# Tuning a minibinder against a Rubinisphaera protein

The target is a carboxypeptidase regulatory-like domain-containing protein from Rubinisphaera, or possibly one domain of it: MAACLLALSCVTGCGGGDGPELATVSGTVTLNGQPLHGAVVTFLPKSGGRPAMANTDEDGHFKLNYSSTEMGGVAGSNTVRVSKQEAKPDGSGQQELIPEKYNEQSSLEYEVKPGRNDFEISLESK

The starting binder has 73 residues: MSIYEIFYDLFEDLLNELKEEELTEEEEEEFKEEAQSAYNYAEKFNLNSDEIELLAIVFYRQFIEKIRRARRQ

Folding the sequences together gives this model.
Amino acid sequence: MAACLLALSCVTGCGGGDGPELATVSGTVTLNGQPLHGAVVTFLPKSGGRPAMANTDEDGHFKLNYSSTEMGGVAGSNTVRVSKQEAKPDGSGQQELIPEKYNEQSSLEYEVKPGRNDFEISLESK
Amino acid sequence: MSIYEIFYDLFEDLLNELKEEELTEEEEEEFKEEAQSAYNYAEKFNLNSDEIELLAIVFYRQFIEKIRRARRQ
Repeated sequence: MAACLLALSCVTGCGGGDGPELATVSGTVTLNGQPLHGAVVTFLPKSGGRPAMANTDEDGHFKLNYSSTEMGGVAGSNTVRVSKQEAKPDGSGQQELIPEKYNEQSSLEYEVKPGRNDFEISLESK
Repeated sequence: MSIYEIFYDLFEDLLNELKEEELTEEEEEEFKEEAQSAYNYAEKFNLNSDEIELLAIVFYRQFIEKIRRARRQ
């Protein structure tokens, strides 16, 4: 009956972590249906703490980094920001290529579950 | 020290680490351009020092993977 004593799996229950619960987060970002490369993707946990970040590759893929030594994002609800800025051709400064509703005033929210997460983030310029 | 100076120090350290990759002059210039992109992001969103450090690492890792991919063909 109580053969759930196969709780030998508590070998995986290392205590002592002070940081938040991290989960693996990857995904793909598109703008108007096209892969968005060179964009910064930021996951800001609603629980607080430091944001996790990634840069999208040429296929629009990203893998989230929590710190210099840890990958992933904070489990729970996260506000997500996507930004891609380029210098203006005339040298007068920089321009943001992504609408404010996805960065400065982002309302994007994703729930990061324990374990592995793979999100498709589809953005539209209007 | 200003956020600009902190960011420059971080990217200068990363550029020094990249010397073991034996970057061409074109690759070094590309890295500096990408670093400028990262700085623009940090400035726009008023990132603090911990966030700037993470952003620099994110850009560095992406750049390294891009270079190694190109060299593998």

The site spans several target strands and their neighbouring loops. Target V40 and M53 offer hydrophobic surface among polar residues such as N55, N65 and Q85, while target R81, E96 and E104 add charge. The binder meets the site mainly with helices 2 and 3.

All structures and outcomes here are computed predictions, untested by experiment. Each design makes one or more swaps in the current lead, the best binder so far.

## 1. F45L+E51S+L54P+V58L

Binder F45 rests on target R81, S83 and E104, while binder E51, L54 and V58 all touch target M53 and residues near it. What happens when all four change?

Result: The design is predicted to bind much more weakly and is dropped. It has no reliable placement on the target. Proline probably disrupts helix 3, though the other swaps may share the blame.

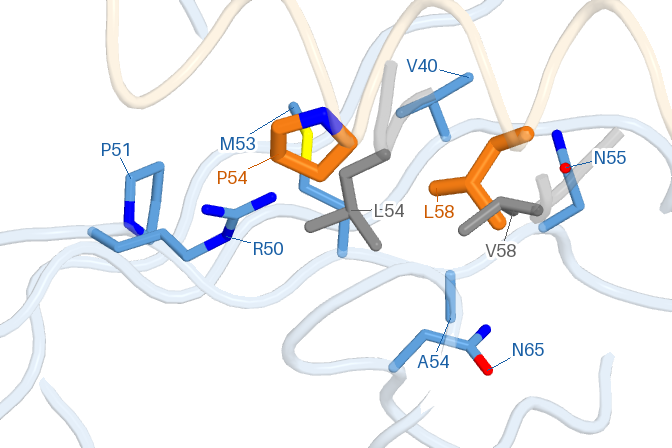
L54P and V58L near target P51, M53, N55 and N65, with old side chains in gray, new ones in orange and target residues in blue. Dashes in these pictures mark polar contacts in a single prediction; the text counts only contacts that most of the models share.

## 2. Y41F

Binder Y41 lies against target V40 and S83 and hydrogen bonds to target T42. Does removing its hydroxyl matter?

Result: Predicted binding is about the same, so the current lead stays. F41 keeps the packing without the hydrogen bond, and binder E51 loses contact with target M53. The ring seems to matter more than the hydroxyl.

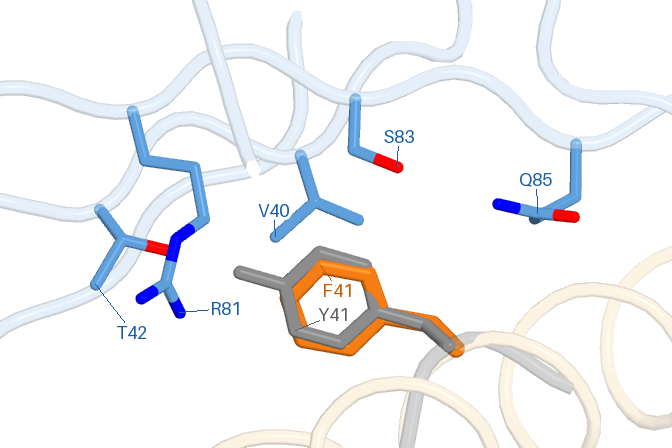
Y41F beside target V40, T42 and S83.

## 3. F45Y

The ring of binder F45 meets target R81, S83 and E104. What does adding a hydroxyl do among these polar neighbours?

Result: The design is predicted to bind about as tightly as before and is not adopted. Y45 still touches target R81 and E104, but not S83. It gains no hydrogen bond, which may be why the hydroxyl adds nothing.

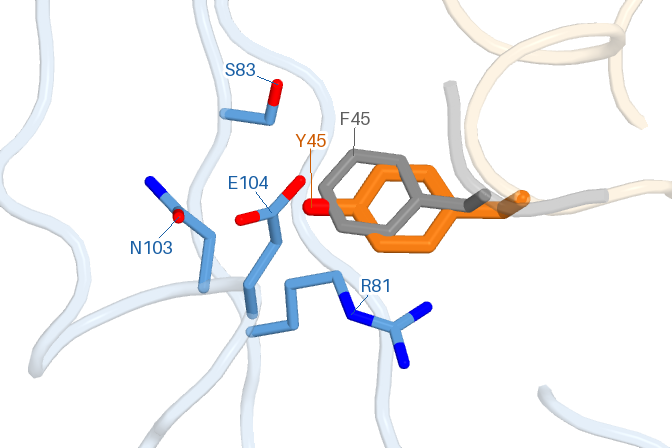
F45Y among target R81, S83, N103 and E104.

## 4. S37T+F45L+R61E+Q62E

Binder S37 grazes target Q85, and binder F45 sits against target R81, S83 and E104. Binder R61 hydrogen bonds to target N65 and the S68 backbone, as binder Q62 does to the backbone of target N55 and T56. How does this combination fare?

Result: Much weaker binding is predicted, with no dependable pose, and the swaps are discarded. The two new glutamates may be repelled near target D57, but their effect cannot be separated from the rest.

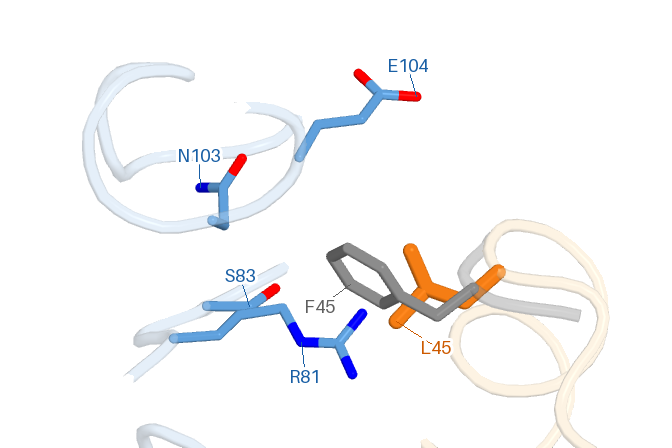
F45L, overlaid on the current lead's pose, with target R81, S83 and E104.

## 5. F45K+D50S+V58L+R61H

Binder F45 touches target R81, binder D50 brushes target R50, and binder V58 sits among target M53, A54, N55 and N65. Binder R61 hydrogen bonds to that same N65. What follows from replacing them together?

Result: The current lead stands, as this design is predicted to bind far more weakly. Its position on the target is uncertain. One plausible cost is trading an aromatic ring for a positive charge beside target R81.

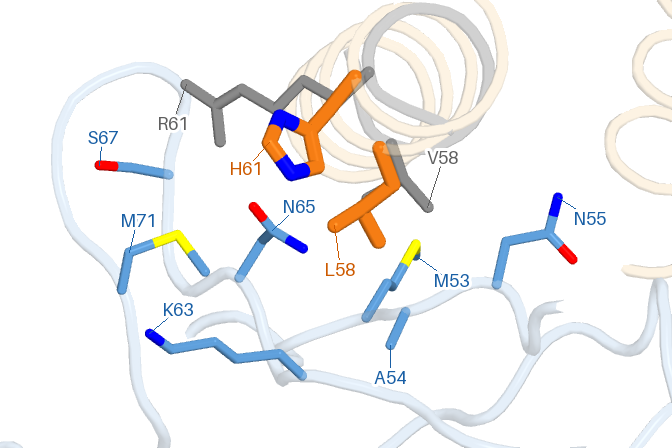
V58L and R61H, overlaid on the current lead's pose, near target M53, N55, N65 and M71.

## 6. R61N

Binder R61 reaches target N65 and the backbone of target S68 with hydrogen bonds. What is the effect of a shorter, neutral asparagine?

Result: Predicted binding hardly changes, and the current lead keeps R61. N61 makes no lasting contact with the target. The arginine's bonds apparently add little net benefit, perhaps because water can satisfy the same groups.

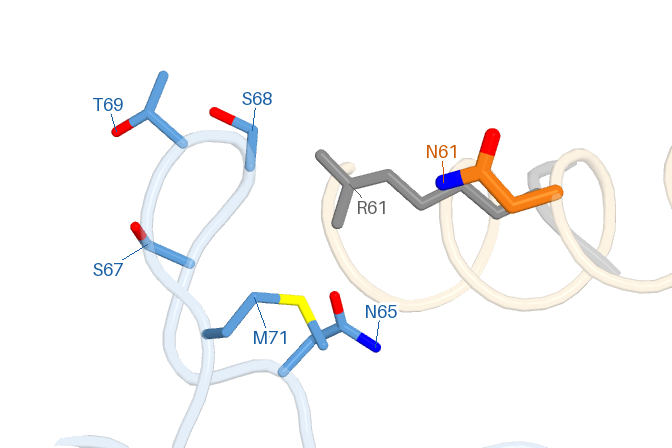
R61N with target N65, S67, S68 and M71.

## 7. L54V+L55F+I57V+F59W

In helix 3, binder L54 and L55 touch target M53, binder L55 and F59 touch target V40, and binder I57 meets target S68. What happens when all four stay hydrophobic but change size?

Result: The design is predicted to bind much more weakly and is set aside. No trustworthy pose emerges. Larger rings may crowd target V40 while the valines leave gaps, suggesting that shape matters as well as hydrophobicity.

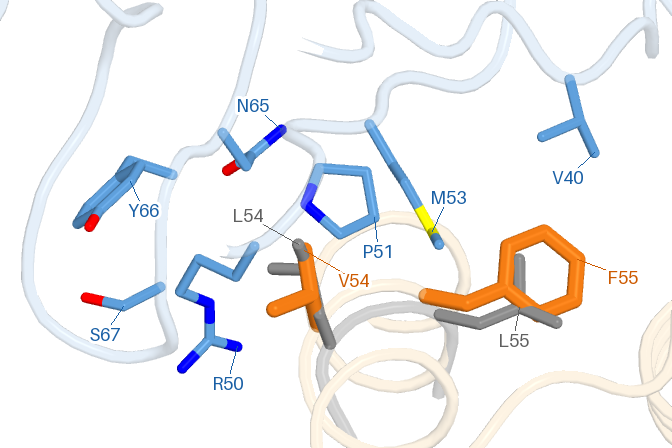
L54V and L55F, overlaid on the current lead's pose, by target V40, M53, N65 and Y66.

## 8. Y41S+F45Y

Binder Y41 covers target V40 and S83 and bonds to T42, while binder F45 leans on target R81, S83 and E104. How do a serine and a tyrosine serve in their places?

Result: Binding is predicted to be far weaker, and neither swap is kept. The binder cannot be placed with confidence. Since F45Y alone is neutral, the likely cause is the lost ring at position 41, which would leave target V40 less covered.

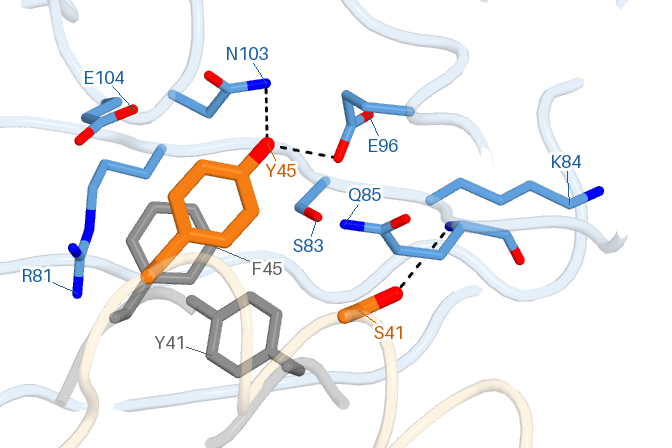
Y41S and F45Y near target R81, S83, Q85 and E104.

## 9. N40H+F45P+L55M+I57Q

Binder N40 hydrogen bonds to target Q94, and binder F45 contacts target R81, S83 and E104. Binder L55 lies on target V40 and M53, and binder I57 on target S68. What comes of these changes across both helices?

Result: This design is predicted to bind much more weakly, leaving the current lead in place. It finds no convincing pose. Proline removes a ring and may distort helix 2, although no single swap is isolated.

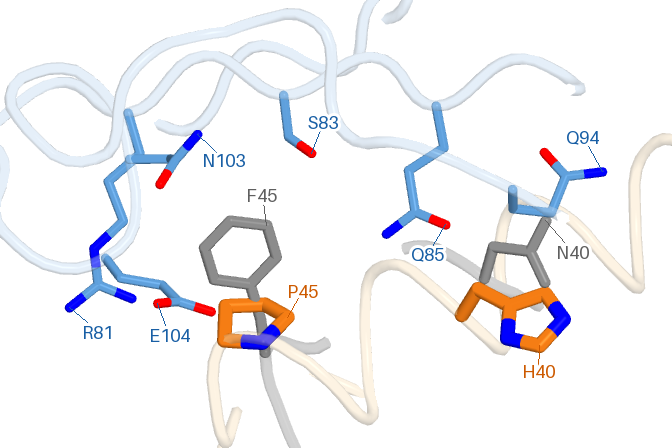
N40H and F45P with target R81, Q85, Q94 and E104.

## 10. E51R+V58R

Binder E51 touches target P51 and M53, and binder V58 nestles among target M53, A54, N55 and N65. How does the site respond to two arginines?

Result: Predicted binding is much weaker, without a reliable pose, and the pair is dropped. A long, charged side chain probably fits poorly in the space V58 occupies, though E51R may also contribute.

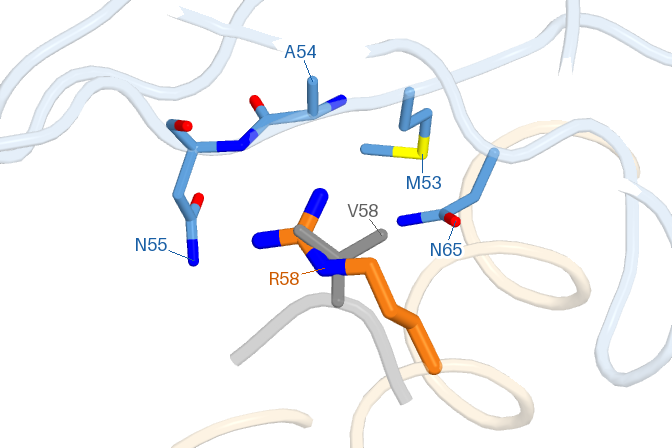
V58R among target M53, A54, N55 and N65.

## 11. M1Q+Y41F

Binder M1 has no stable contact with the target, whereas binder Y41 touches target V40 and S83 and bonds to T42. What happens when Y41F comes with a swap at the N terminus?

Result: The design is predicted to bind more tightly and becomes the current lead, carrying both swaps forward. Binder F41 still meets target V40 and S83, and binder Q1 makes no lasting contact. Y41F alone is neutral, which points to M1Q or the pairing, but the contacts do not explain the gain.

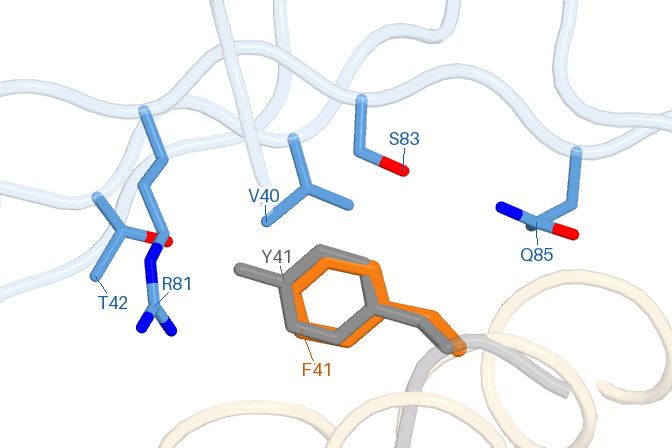
Y41F next to target V40, T42 and S83.

## 12. N40A

In the current lead, binder N40 lies against target Q85 and Q94 and hydrogen bonds to the latter. What does trimming it to alanine do?

Result: Tighter binding is predicted, and N40A joins the current lead. A40 touches both glutamines without the hydrogen bond. Alanine favors helices and has no polar side chain to strip of water, and either property could outweigh the lost bond.

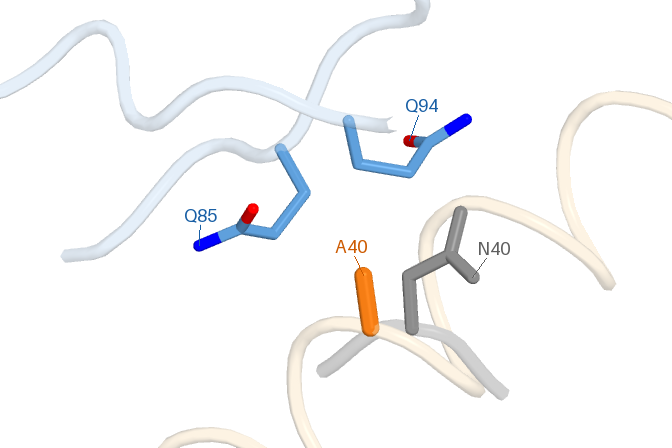
N40A facing target Q85 and Q94.

## 13. E12D

Binder E12, in helix 1, has no consistent partner on the target. Does shortening it make a difference?

Result: Predicted binding is essentially unchanged, and the swap is not retained. D12 also stays out of contact, so the interface probably feels little of a swap that preserves charge.

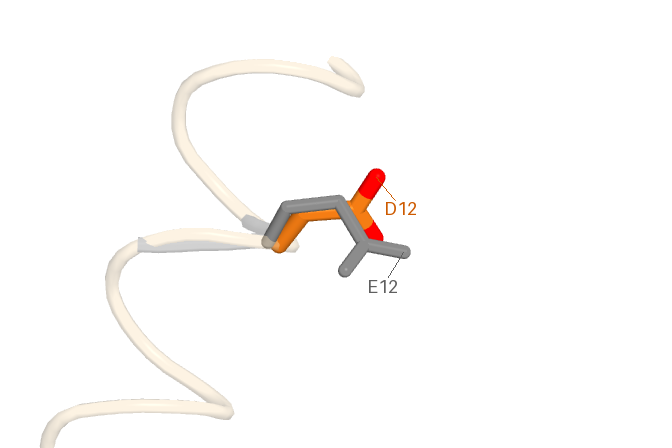
E12D, with no target residue near enough to be drawn.

## 14. K44T

Binder K44 forms salt bridges with target E96 and E104. How does threonine do here?

Result: The design is predicted to bind more weakly, so K44 stays. T44 only grazes target Q85. It has neither the reach nor the charge to pair with the glutamates, which likely explains the loss.

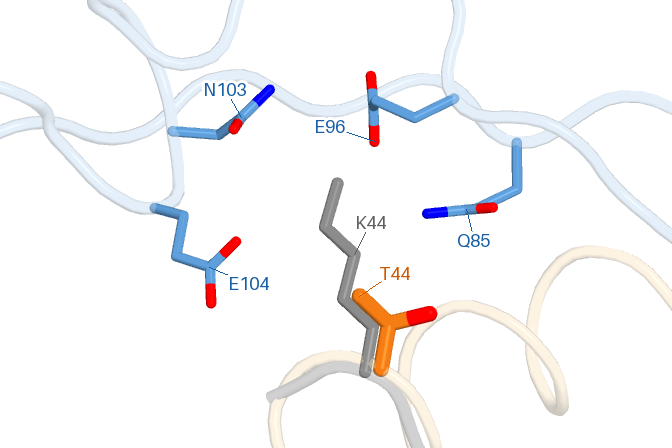
K44T near target Q85, E96 and E104.

## 15. S37I+F45Y+L54F+L55V

Binder S37 hydrogen bonds to target Q94 and the Q85 backbone, and binder F45 meets target R81, S83, N103 and E104. Binder L54 spans target A52, M53 and N65 to S67, while binder L55 covers target V40 and M53. What is the net effect of these swaps?

Result: Weaker binding is predicted, and the current lead holds. Binder I37 trades the hydrogen bonds for contact with target G38, and binder Y45 only skims the surface. Binder F54 loses target A52, and binder V55 loses target V40. Other contacts come and go, with binder F41 gaining target M53 as binder L47 loses it. Several small losses may be adding up.

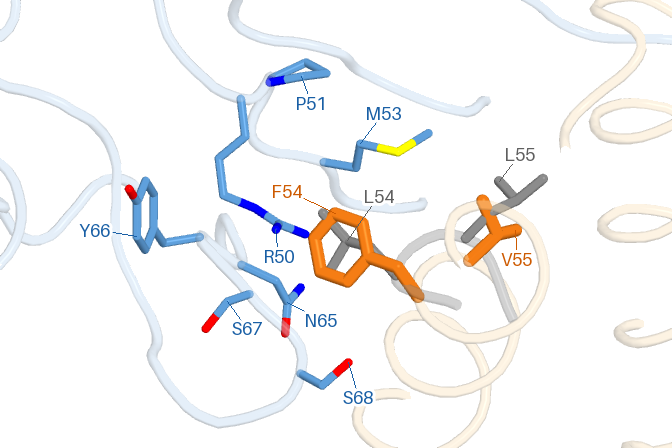
L54F and L55V by target M53, N65, Y66 and S67.

## 16. I57S

Binder I57 rests on target S68, in a loop. How does a serine facing a serine compare?

Result: This design is predicted to bind more weakly and is not kept. S57 still touches target S68 but gains no hydrogen bond. Isoleucine may bury more surface or support helix 3 better.

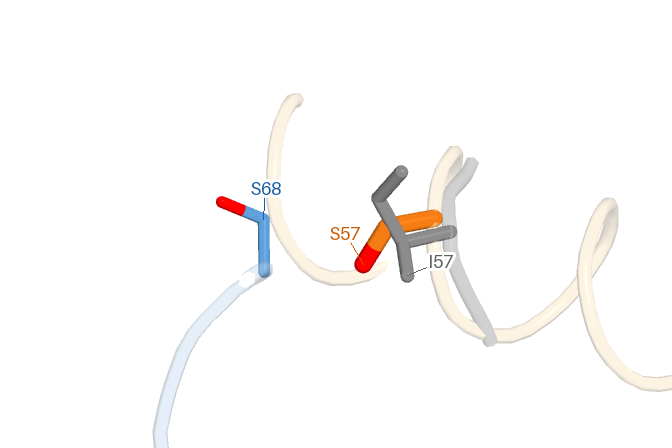
I57S opposite target S68.

## 17. A38F+I57S

Binder A38 makes no regular contact with the target, and binder I57 touches target S68. What happens when a ring at position 38 accompanies the serine?

Result: Predicted binding is weaker than for the current lead, so the pair is dropped. Binder F38 reaches target V40 and N55, binder S57 keeps target S68, and binder F41 gains target M53. However, binder F59 leaves target V40, and binder R69 loses its salt bridge to target D59. I57S is costly alone and could account for the outcome.

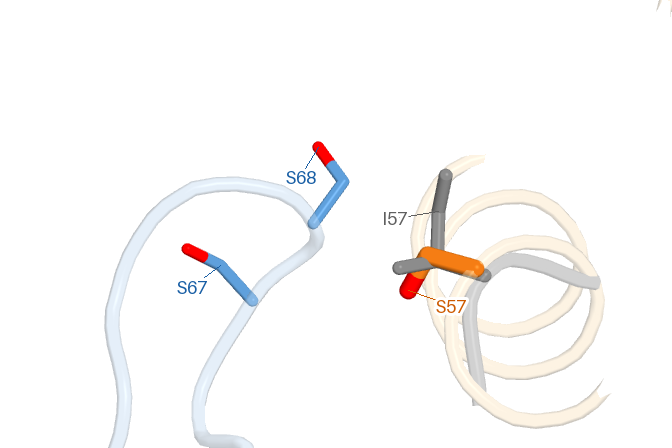
I57S beside target S67 and S68.

## 18. S37N+A38F+S49A+Q62V

Binder S37 bonds to target Q94 and the Q85 backbone, while binder A38 and S49 have no stable target contacts. Binder Q62 lies on target N55 and D57 and bonds to the T56 backbone. How does this set fare?

Result: The design is predicted to bind more tightly, and all four swaps pass into the current lead. Binder N37 touches target Q85 and E86 and bonds to Q94. Binder F38 covers target V40 and N55, binder V62 stays against target N55 and D57, and binder A49 remains out of contact.

Elsewhere, binder V58 and R61 gain hydrogen bonds to target N55 and K63 respectively, while binder F45 and V58 lose some packing. Extra burial around target V40 and N55 is a plausible benefit, but no one swap can take the credit.

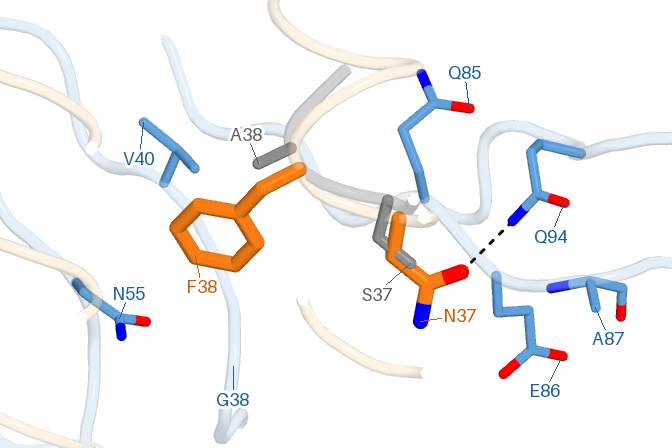
S37N and A38F with target V40, N55, Q85, E86 and Q94.

## 19. N37H+K44R+L54Y+R61Y

Binder N37 hydrogen bonds to target Q94, and binder K44 pairs with target E96. Binder L54 fits against target A52, M53, N65 and S67, and binder R61 bonds to target N65 and the K63 backbone. What do three rings and an arginine do here?

Result: Far weaker binding is predicted, and the current lead is unchanged. No pose is dependable enough to read contacts from. Tyrosine may be too bulky or polar for position 54, though any of the swaps could contribute.

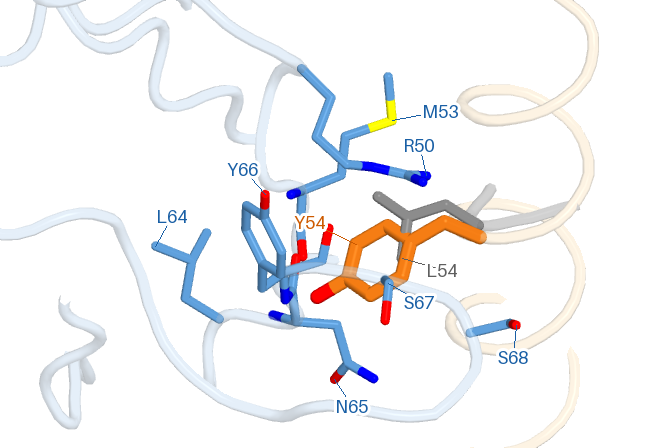
L54Y, overlaid on the current lead's pose, near target M53, N65, Y66 and S67.

## The best design and what the target wants

Design 18 is the best overall: QSIYEIFYDLFEDLLNELKEEELTEEEEEEFKEEAQNFYAFAEKFNLNADEIELLAIVFYRVFIEKIRRARRQ

It carries M1Q+S37N+A38F+N40A+Y41F+S49A+Q62V and is predicted to bind much more tightly than the starting binder, with a confidently modelled interface.

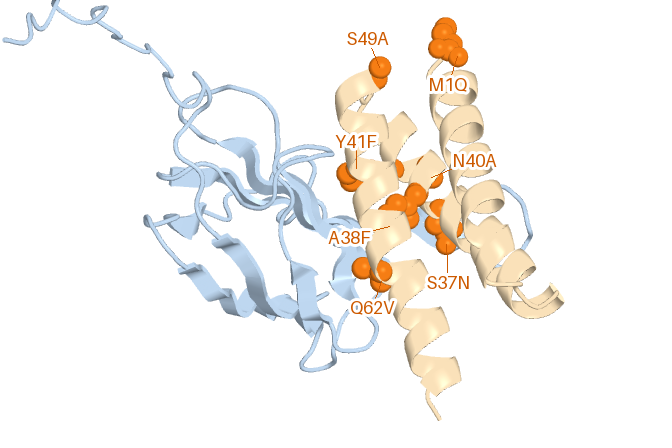
The whole final complex, with the target in pale blue, the binder in pale orange and side chains that differ from the start as orange spheres.

The predictions favor hydrophobic cover over target V40, M53 and their neighbours. In the best binder this comes from F38 and F41 in helix 2, L47 in the loop, and L54, L55 and V58 in helix 3. Position 41 appears to need a ring but not a hydroxyl, and position 57 does better with isoleucine than serine against target S68. Support for F38, and for aliphatic residues at 54, 55, 58 and 62, comes only from combined swaps.

Around that patch, the predictions favor binder K44 by target E96 and E104, and a small alanine at binder position 40 against target Q85 and Q94. Either phenylalanine or tyrosine serves at 45 beside target R81, and every lead has a small hydrogen-bonding residue at 37. The hydrogen bonds of binder N40, Y41 and R61 each appear dispensable.

The predictions argue against removing the lysine at 44 or shrinking 41 or 57 to serine. With less certainty, because the swaps come in groups, they also discourage proline in the contacting helices, acidic residues at 61 and 62, arginine at 58, and resizing several hydrophobic residues of helix 3 at once.